# Interface changes in a minibinder for a Chloroflexota transcriptional repressor

The starting design was an 88-residue helical minibinder set against a transcriptional repressor from a Chloroflexota bacterium.

Target sequence: MSIRSASRGSNLSRADWMLRRLADSGERMTEPREIVVRALSAETGVINPEALSYDLHPRGVGRATVYRTLDLLERYGMLTRVHVEGCHGYTLCDEGHHHHLLCSACGRVVPVDATGVEAEILRLAEQLKFRVDTHTLEFAGLCQACQKKTR

Starting design: SIKKEIKAIKEILKALAGLSEDQIKALNSGDYSILEEVIKALEAKGKKEAANFFSDFLDKYDDPSGNLSKLINALEKKAKELEAEAAA

In silico complex, binder last:
């Protein structure tokens, strides 16, 4: 149940911010798309598109809309793909944290501020006279807890 | 109206038939942004009713495969249902 009359305590929720950004970019806003954005904004780990689609099906959200919405959010930088061995999906991008460490054992996702690393790589590329058009920076490994389980 | 919906489906099918081999491969591999591009292309050509119909259709489209041929078949089936309804 949505309790919109109750105080939210802040200006914008993550979902409200994402929806506003899509709308400000001229994207179509439909009720099913809003349902997708609100559901995924509460995720704390890797977002599995098939699982999300299954969970939202009873709410009248078609599979195509789930995938289309995830692709849009990634295009606008609000999600990033996770393409490491054994993991497929997306992670939410918080303000200033567009890259993540993924624990391949438990699925824990830790945001990483990679701006310093990215700046250094771009500086190196400039020294080599290379124009950088895109980059991908993904990390997978084991969190401390999973390392302690002796693997 | 039913006739407008049938016309919308025909415009959508025409747009899907115009997809390149690379776009079809991307869509069949799970790149659903191709469908957003189709909707935007329909809008850019002034086919707003077709774009709106396609967006609404996809909002309830539940085929897990993502296969272009199955999407085309579903649209054709919908058009035939509407044609039969209009003839009644």
């Amino acid at each position: 149940m949505s309790i919109r009359s109750a105080s939210r305590g802040s200006n914008l929720s993550r979902a409200d911010w994402m929806l506003r950004r899509l709308a400000d970019s001229g994207e179509r806003m439909t009720e099913p798309r809003e349902i997708v954005v609100r559901a995924l904004s509460a995720e704390t780990g890797v977002i599995n598109p098939e699982a999300l689609s299954y969970d939202l099906h009873p709410r009248g959200v078609g599979r195509a809309t789930v995938y289309r919405t995830l692709d849009l959010l990634e295009r606008y930088g609000m999600l990033t793909r996770v393409h490491v061995e054994g993991c497929h999906g997306y992670t939410l991008c918080d303000e200033g944290h567009h890259h993540h460490l993924l624990c391949s054992a438990c699925g824990r996702v830790v945001p990483v501020d990679a701006t310093g690393v990215e700046a250094e790589i771009l500086r190196l590329a400039e020294q080599l006279k290379f124009r950088v058009d895109t980059h991908t920076l993904e990390f997978a490994g084991l969190c401390q807890a999973c390392q302690k389980k002796t693997r | 109206s039913i006739k407008k919906e049938i016309k919308a489906i025909k415009e959508i099918l025409k747009a899907l038939a115009g997809l390149s081999e690379d776009q079809i491969k991307a869509l069949n591999s799970g790149d659903y942004s191709i469908l957003e591009e189709v909707i935007k292309a329909l809008e850019a050509k002034g086919k707003k009713e077709a774009a709106n119909f396609f967006s609404d259709f996809l909002d309830k489209y539940d085929d897990p495969s993502g296969n272009l041929s199955k999407l085309i078949n579903a649209l054709e089936k919908k058009a035939k249902e509407l044609e039969a309804e209009a003839a009644a």

Binder helices 3 and 4 and the following loop faced an arginine-rich surface. Helix 3 lay against the target helix bearing R68, D71, L72 and R75, while helix 4 reached target R28, T30 and T65. All structures and outcomes here were computed by comparing predicted interfaces, and none was measured.

## Trial 1: D59T

Against the starting design, D59T likely lost on predicted binding. Binder D59, in helix 4, had hydrogen-bonded to target T30 and T65, rested against P32 and formed a salt bridge with R68. Threonine, uncharged and branched, probably could not maintain that network, and no reliable complex was predicted. The change was dropped.

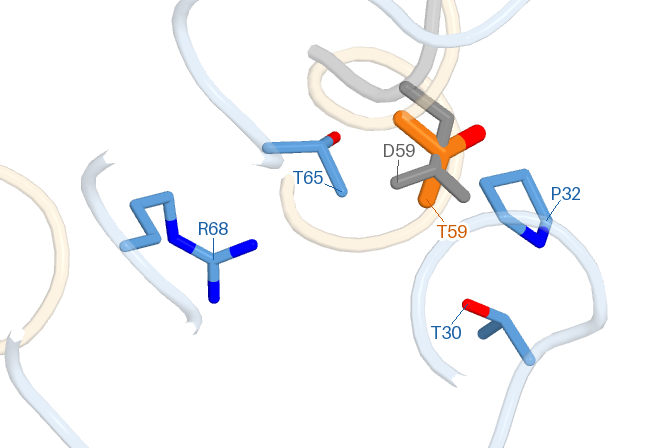
D59T near target T30, P32, T65 and R68, with the old side chain gray, the new one orange and target residues blue. Each close-up shows one of several predicted models, with close polar atoms joined by dashes; the text goes by what most predictions agree on, which may be fewer bonds.

## Trial 2: E36D/S55T

Following E36D/S55T, predicted binding was enhanced. In binder helix 3, the shorter D36 kept the salt bridges to target R33 and R68. In helix 4, T55 added a hydrogen bond to target R28, which serine had only lain against. Binder S33, E37 and I39 also gained contacts, with target L72, R75 and R28 respectively. Either change could have helped, and the pair became the running best.

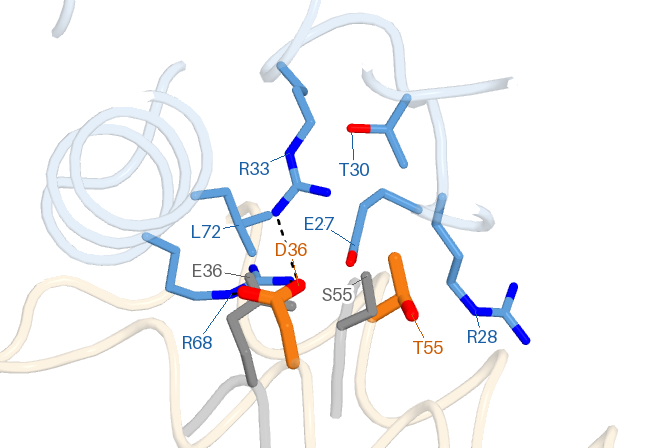
E36D/S55T with target E27, R28, T30, R33, R68 and L72.

## Trial 3: E37D

When E37D was put into binder helix 3, predicted affinity rose. Both acids formed a salt bridge with target R75, but with aspartate, binder L35 and D36 also settled against target R68. The shorter side chain may have let the helix sit more snugly. E37D was carried forward.

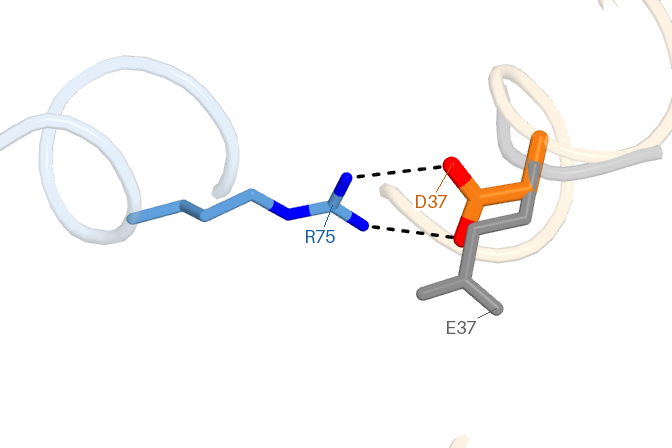
E37D beside target R75.

## Trial 4: D36E

Against the running best, D36E likely lost heavily on predicted binding. The restored glutamate had the same partners, including target R33, R68 and L72. However, binder S33 no longer nestled against target D71 and L72, and binder K40 lost its close packing with target E27. The extra methylene may have nudged helix 3 outward, so D36 stayed.

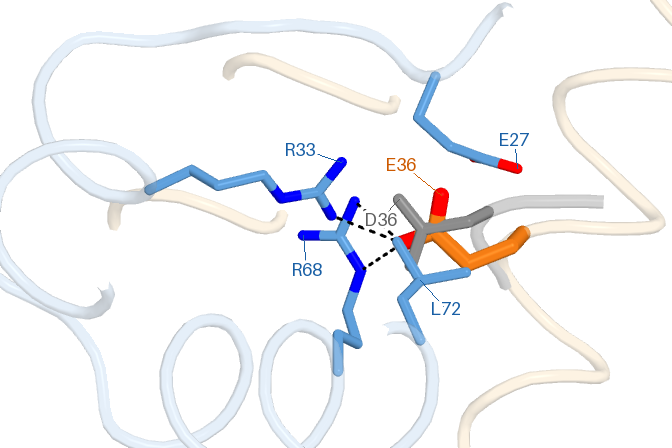
D36E among target E27, R33, R68 and L72.

## Trial 5: S33P/N52H/D62Q

Following S33P/N52H/D62Q, predicted binding was sharply reduced. Binder S33 had hydrogen-bonded to target R75, N52 to target R28, and the loop residue D62 to target H57 and R63. Proline removes a hydroxyl and can distort a helix, but any of the three changes might explain why no dependable pose emerged. All were discarded.

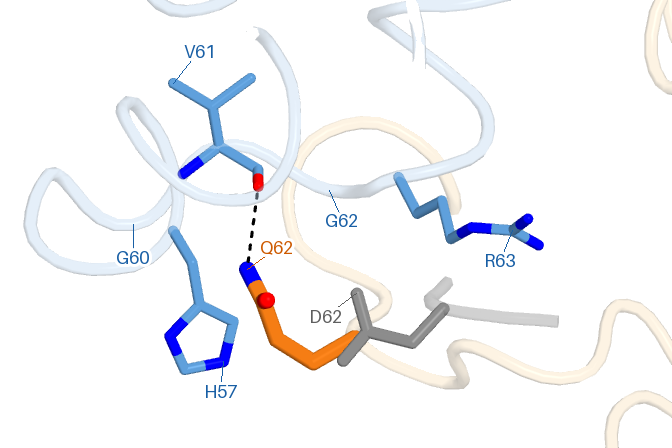
D62Q near target H57, G60, V61, G62 and R63.

## Trial 6: I39D/D59W

With I39D/D59W in the binder, predicted affinity fell steeply. Binder I39 had given target R28 a nonpolar surface on helix 3, and D59 had linked target T65 and R68. The pair replaced that surface with a charge and the small acid with a bulky ring. The variant could not be placed reliably, leaving the blame unresolved, and it was dropped.

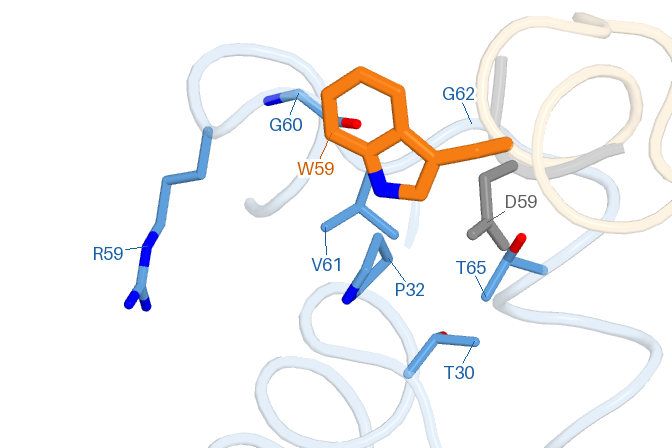
D59W laid onto the earlier design's pose, near target T30, P32, G62 and T65.

## Trial 7: D31Y/I72V

Against the running best, D31Y/I72V likely won on predicted binding. Binder D31, in the loop before helix 3, had sat near the like-charged target D71. Tyrosine only grazed target D71, E74 and R81, but neighboring binder S33 gained hydrogen bonds to D71. Binder position 72, in helix 5, made no lasting contact with either side chain. The two effects were not separated, and both changes were kept.

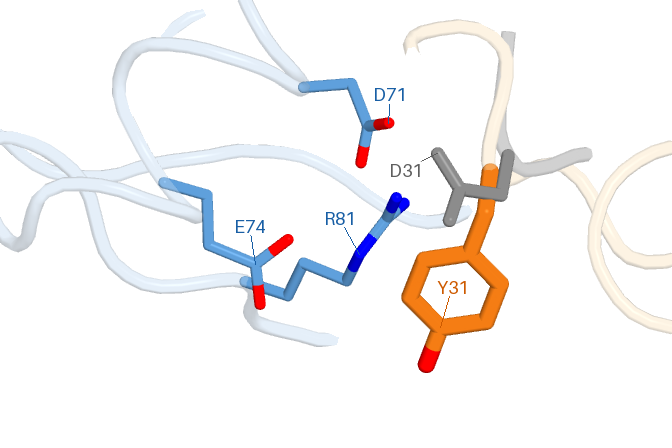
D31Y with target D71, E74 and R81.

## Trial 8: I9T/N52D/S65A

Following I9T/N52D/S65A, predicted binding was enhanced. In binder helix 4, D52 turned a hydrogen bond with target R28 into a salt bridge, a plausible but unisolated source of the gain. Position 9 in helix 1 stayed off the interface, and the loop residue A65 just brushed target A64. Although binder D62 lost a hydrogen bond to the backbone of target R63, this variant became the running best.

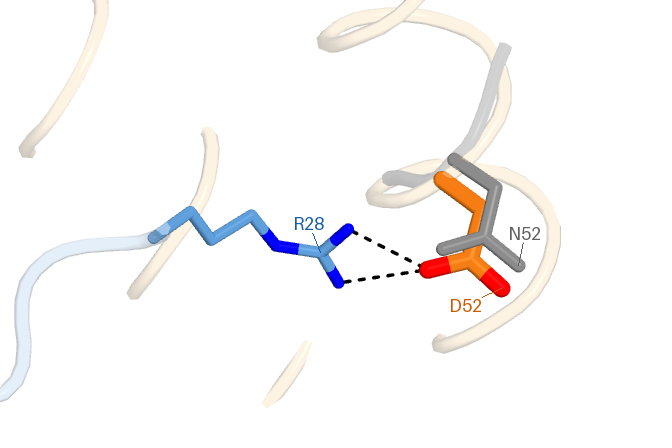
N52D beside target R28.

## Trial 9: L58Q

When L58Q was put into the binder, predicted affinity fell steeply. Binder L58, in helix 4, had pressed against target R68 while its backbone hydrogen-bonded to target T65. Polar glutamine probably made a poorer cushion for the arginine, and no trustworthy pose was found. Leucine was retained.

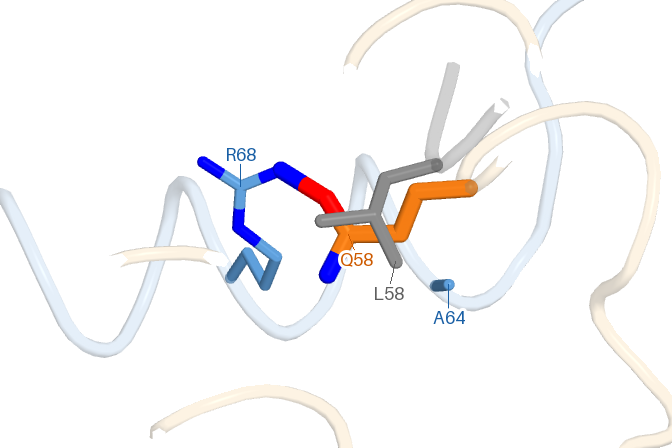
L58Q near target A64 and R68.

## Trial 10: A51G

Against the running best, A51G likely lost heavily on predicted binding. Binder A51 had only skimmed target R28, so contacts hardly explained why the variant had no reliable pose. Glycine may have loosened helix 4, which carried several interface residues. The change was dropped.

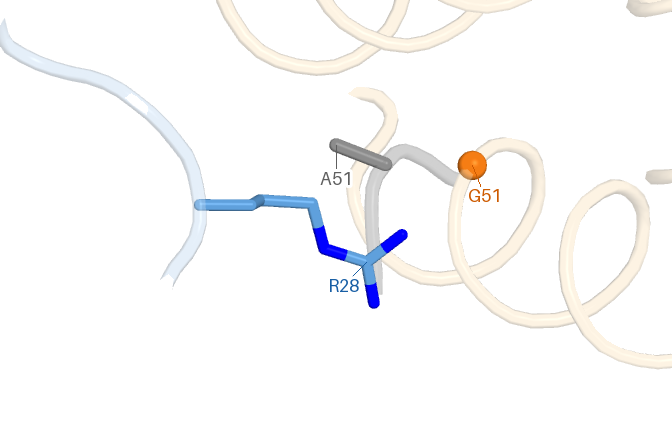
A51G near target R28.

## Trial 11: K48R/L58I

Following K48R/L58I, predicted binding was sharply reduced. In binder helix 4, R48 lost lysine's faint contact with target R28. I58 still lay against target R68 but lacked the backbone hydrogen bond to T65, and binder S33, I39 and D59 each lost a contact. Isoleucine's branching close to the backbone may have disturbed the fit, though K48R could have contributed. Neither was kept.

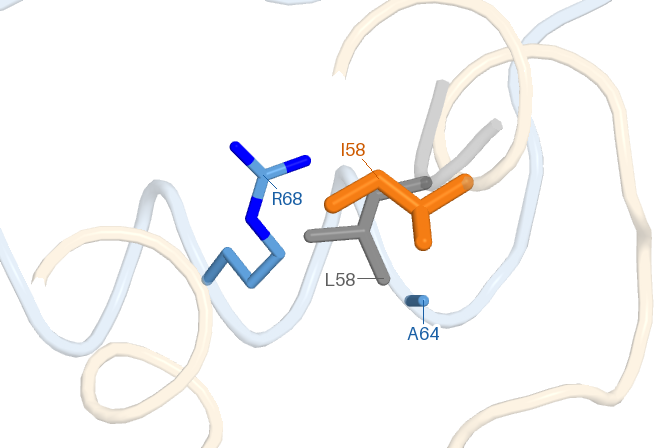
L58I with target A64 and R68.

## Trial 12: A51Y/D59L

With A51Y/D59L in the binder, predicted affinity fell steeply. Tyrosine added bulk where binder A51 had been on the fringe of target R28. Leucine could reproduce neither the side-chain hydrogen bonds of binder D59 to target T30 and T65 nor its salt bridge to R68. Either change might have accounted for the lack of a credible pose, and both were discarded.

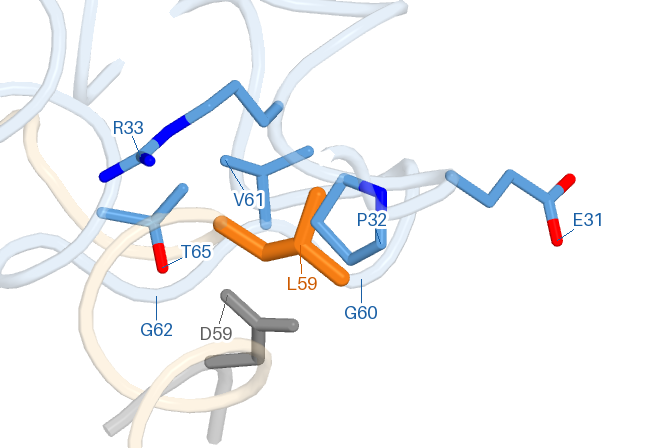
D59L laid onto the earlier design's pose, near target E31, P32, R33, G62 and T65.

## Trial 13: D36N/D37N

Against the running best, D36N/D37N likely lost on predicted binding. The amides kept the size of the two helix 3 aspartates but gave up their salt bridges to target R33, R68 and R75. The binder shifted pose, with N36 against target Y67 and N37 lacking a stable partner. The pair's charge apparently helped position the helix, and the aspartates stayed.

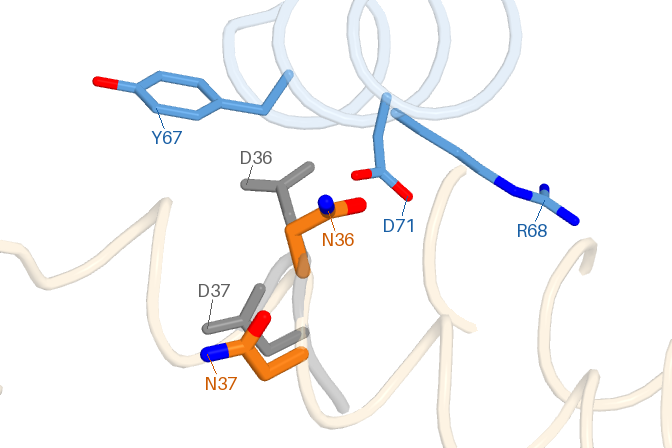
D36N/D37N near target Y67, R68 and D71, with the old binder laid onto the new pose.

## Trial 14: Y31E

Following Y31E, predicted binding was enhanced. Binder Y31 had lightly touched target D71 and R81, and glutamate brushed only D71. These contacts did not explain the gain, and an acid doing well here argued against simple charge relief as the explanation for trial 7. Y31E was carried forward.

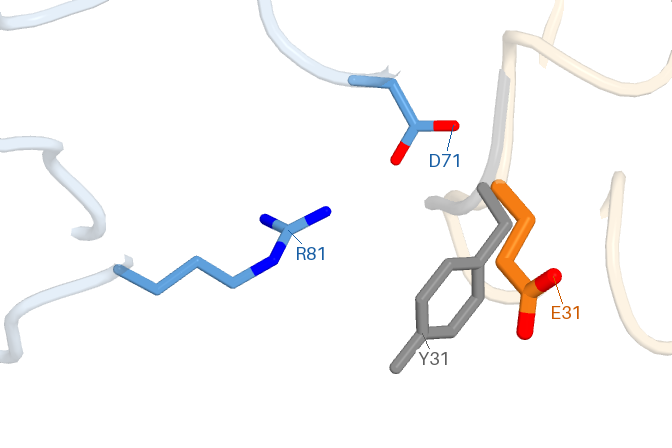
Y31E with target D71 and R81.

## Trial 15: D59P

When D59P was put into the binder, predicted affinity fell steeply. Proline removed the carboxylate that had served target T30, T65 and R68. It probably also strained helix 4, where the backbone of binder D59 had hydrogen-bonded to target G62. No convincing complex was predicted, and D59 stayed.

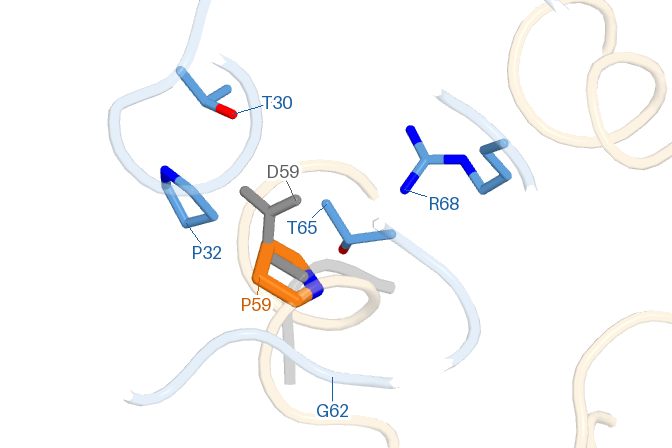
D59P among target T30, P32, G62, T65 and R68.

## Trial 16: Y32R

Against the running best, Y32R likely lost heavily on predicted binding. Binder Y32, in helix 3, had lain against target Y67, R68 and D71. Arginine gave up that packing and brought a positive charge near target R63, while binder S33 and D36 also lost contacts. The ring appeared to brace this part of the helix and was retained.

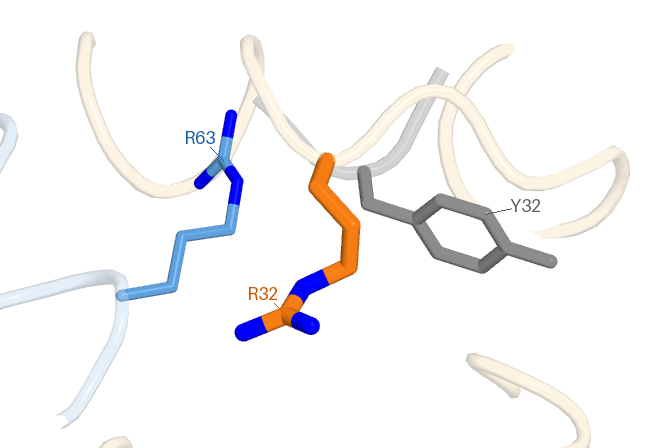
Y32R near target R63, with the old binder laid onto the new pose.

## Trial 17: K40E/D52N/P64A

Following K40E/D52N/P64A, predicted binding was sharply reduced. Binder E40 set a like charge beside target E27 in place of a salt bridge, and N52 kept only a hydrogen bond to target R28. In the loop, alanine lost most of proline's packing against target R63 and Y67, and the backbone bond from binder D63 to target A64 disappeared. Each loss could have mattered, and all three changes were dropped.

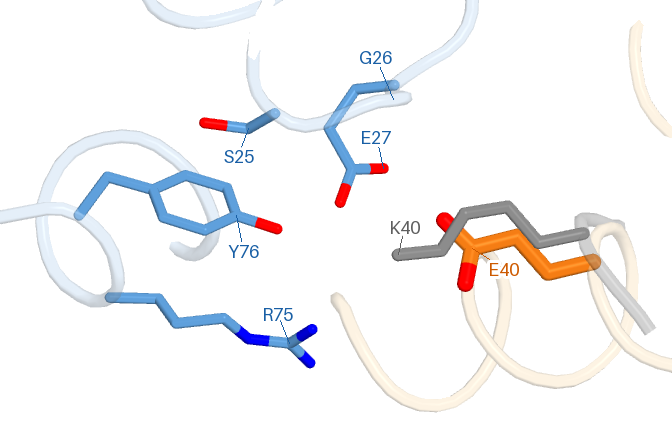
K40E with target S25, G26, E27, R75 and Y76.

## Trial 18: D59E

With D59E in the binder, predicted affinity fell. Glutamate kept the contacts with target T30, P32 and G62 but lost the hydrogen bond to T65 and the salt bridge to R68. Binder L58 also lost its backbone bond to T65. The site seemed to need aspartate's length as well as its charge, and the change was dropped.

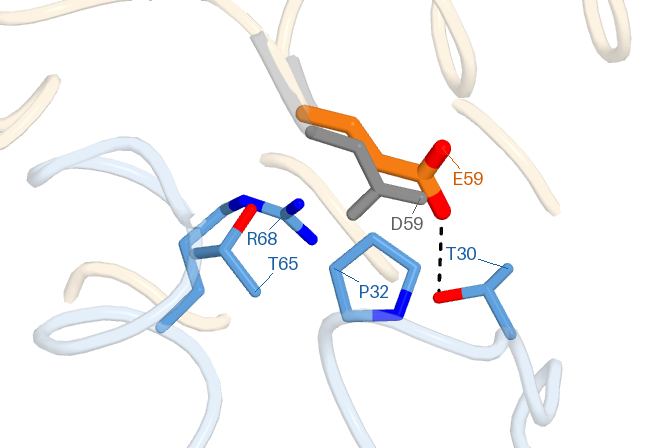
D59E among target T30, P32, T65 and R68.

## The final design: I9T/D31E/E36D/E37D/N52D/S55T/S65A/I72V

The best design came from trial 14. It was predicted to bind far better than the start, with a confidently modelled interface.

Final design: SIKKEIKATKEILKALAGLSEDQIKALNSGEYSILDDVIKALEAKGKKEAADFFTDFLDKYDDPAGNLSKLVNALEKKAKELEAEAAA

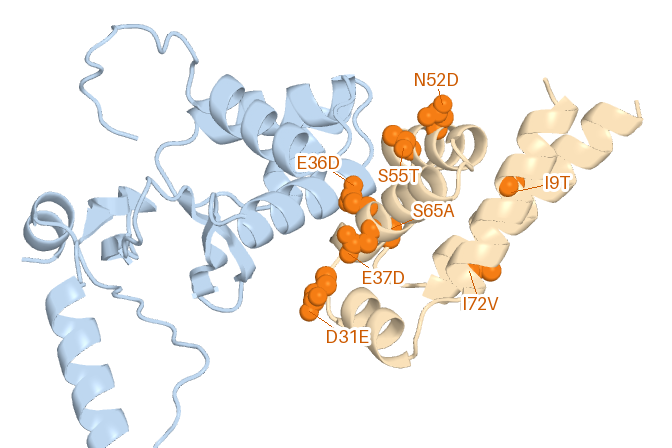
The whole final complex, with the target pale blue, the binder pale orange and side chains that differ from the start as orange spheres.

## What the target wanted from a binder

The predictions favored short acids facing the target's arginines. Binder D59 joined target T30, T65 and R68, and every variant replacing it fared worse. Binder D36 paired with target R33 and R68, and D37 with R75, each doing better than glutamate.

They also favored close packing around target R68 from binder Y32 and L58, supported by L35. In the best design, binder S33 hydrogen-bonded to target D71 and R75, K40 paired with target E27, and P64 lay against target R63 and Y67. Target R28 was met by binder E43 and D52, the hydroxyl of T55 and the nonpolar I39. These roles were less certain, since none was tested alone. Glutamate was preferred to tyrosine at binder position 31, for no evident reason.

The predictions argued against lengthening the aspartates at binder positions 36, 37 and 59, or neutralizing 36 and 37 together. They also disfavored arginine at 32, glutamine at 58, and glycine or proline at the helix 4 positions where each was tried, 51 and 59 respectively.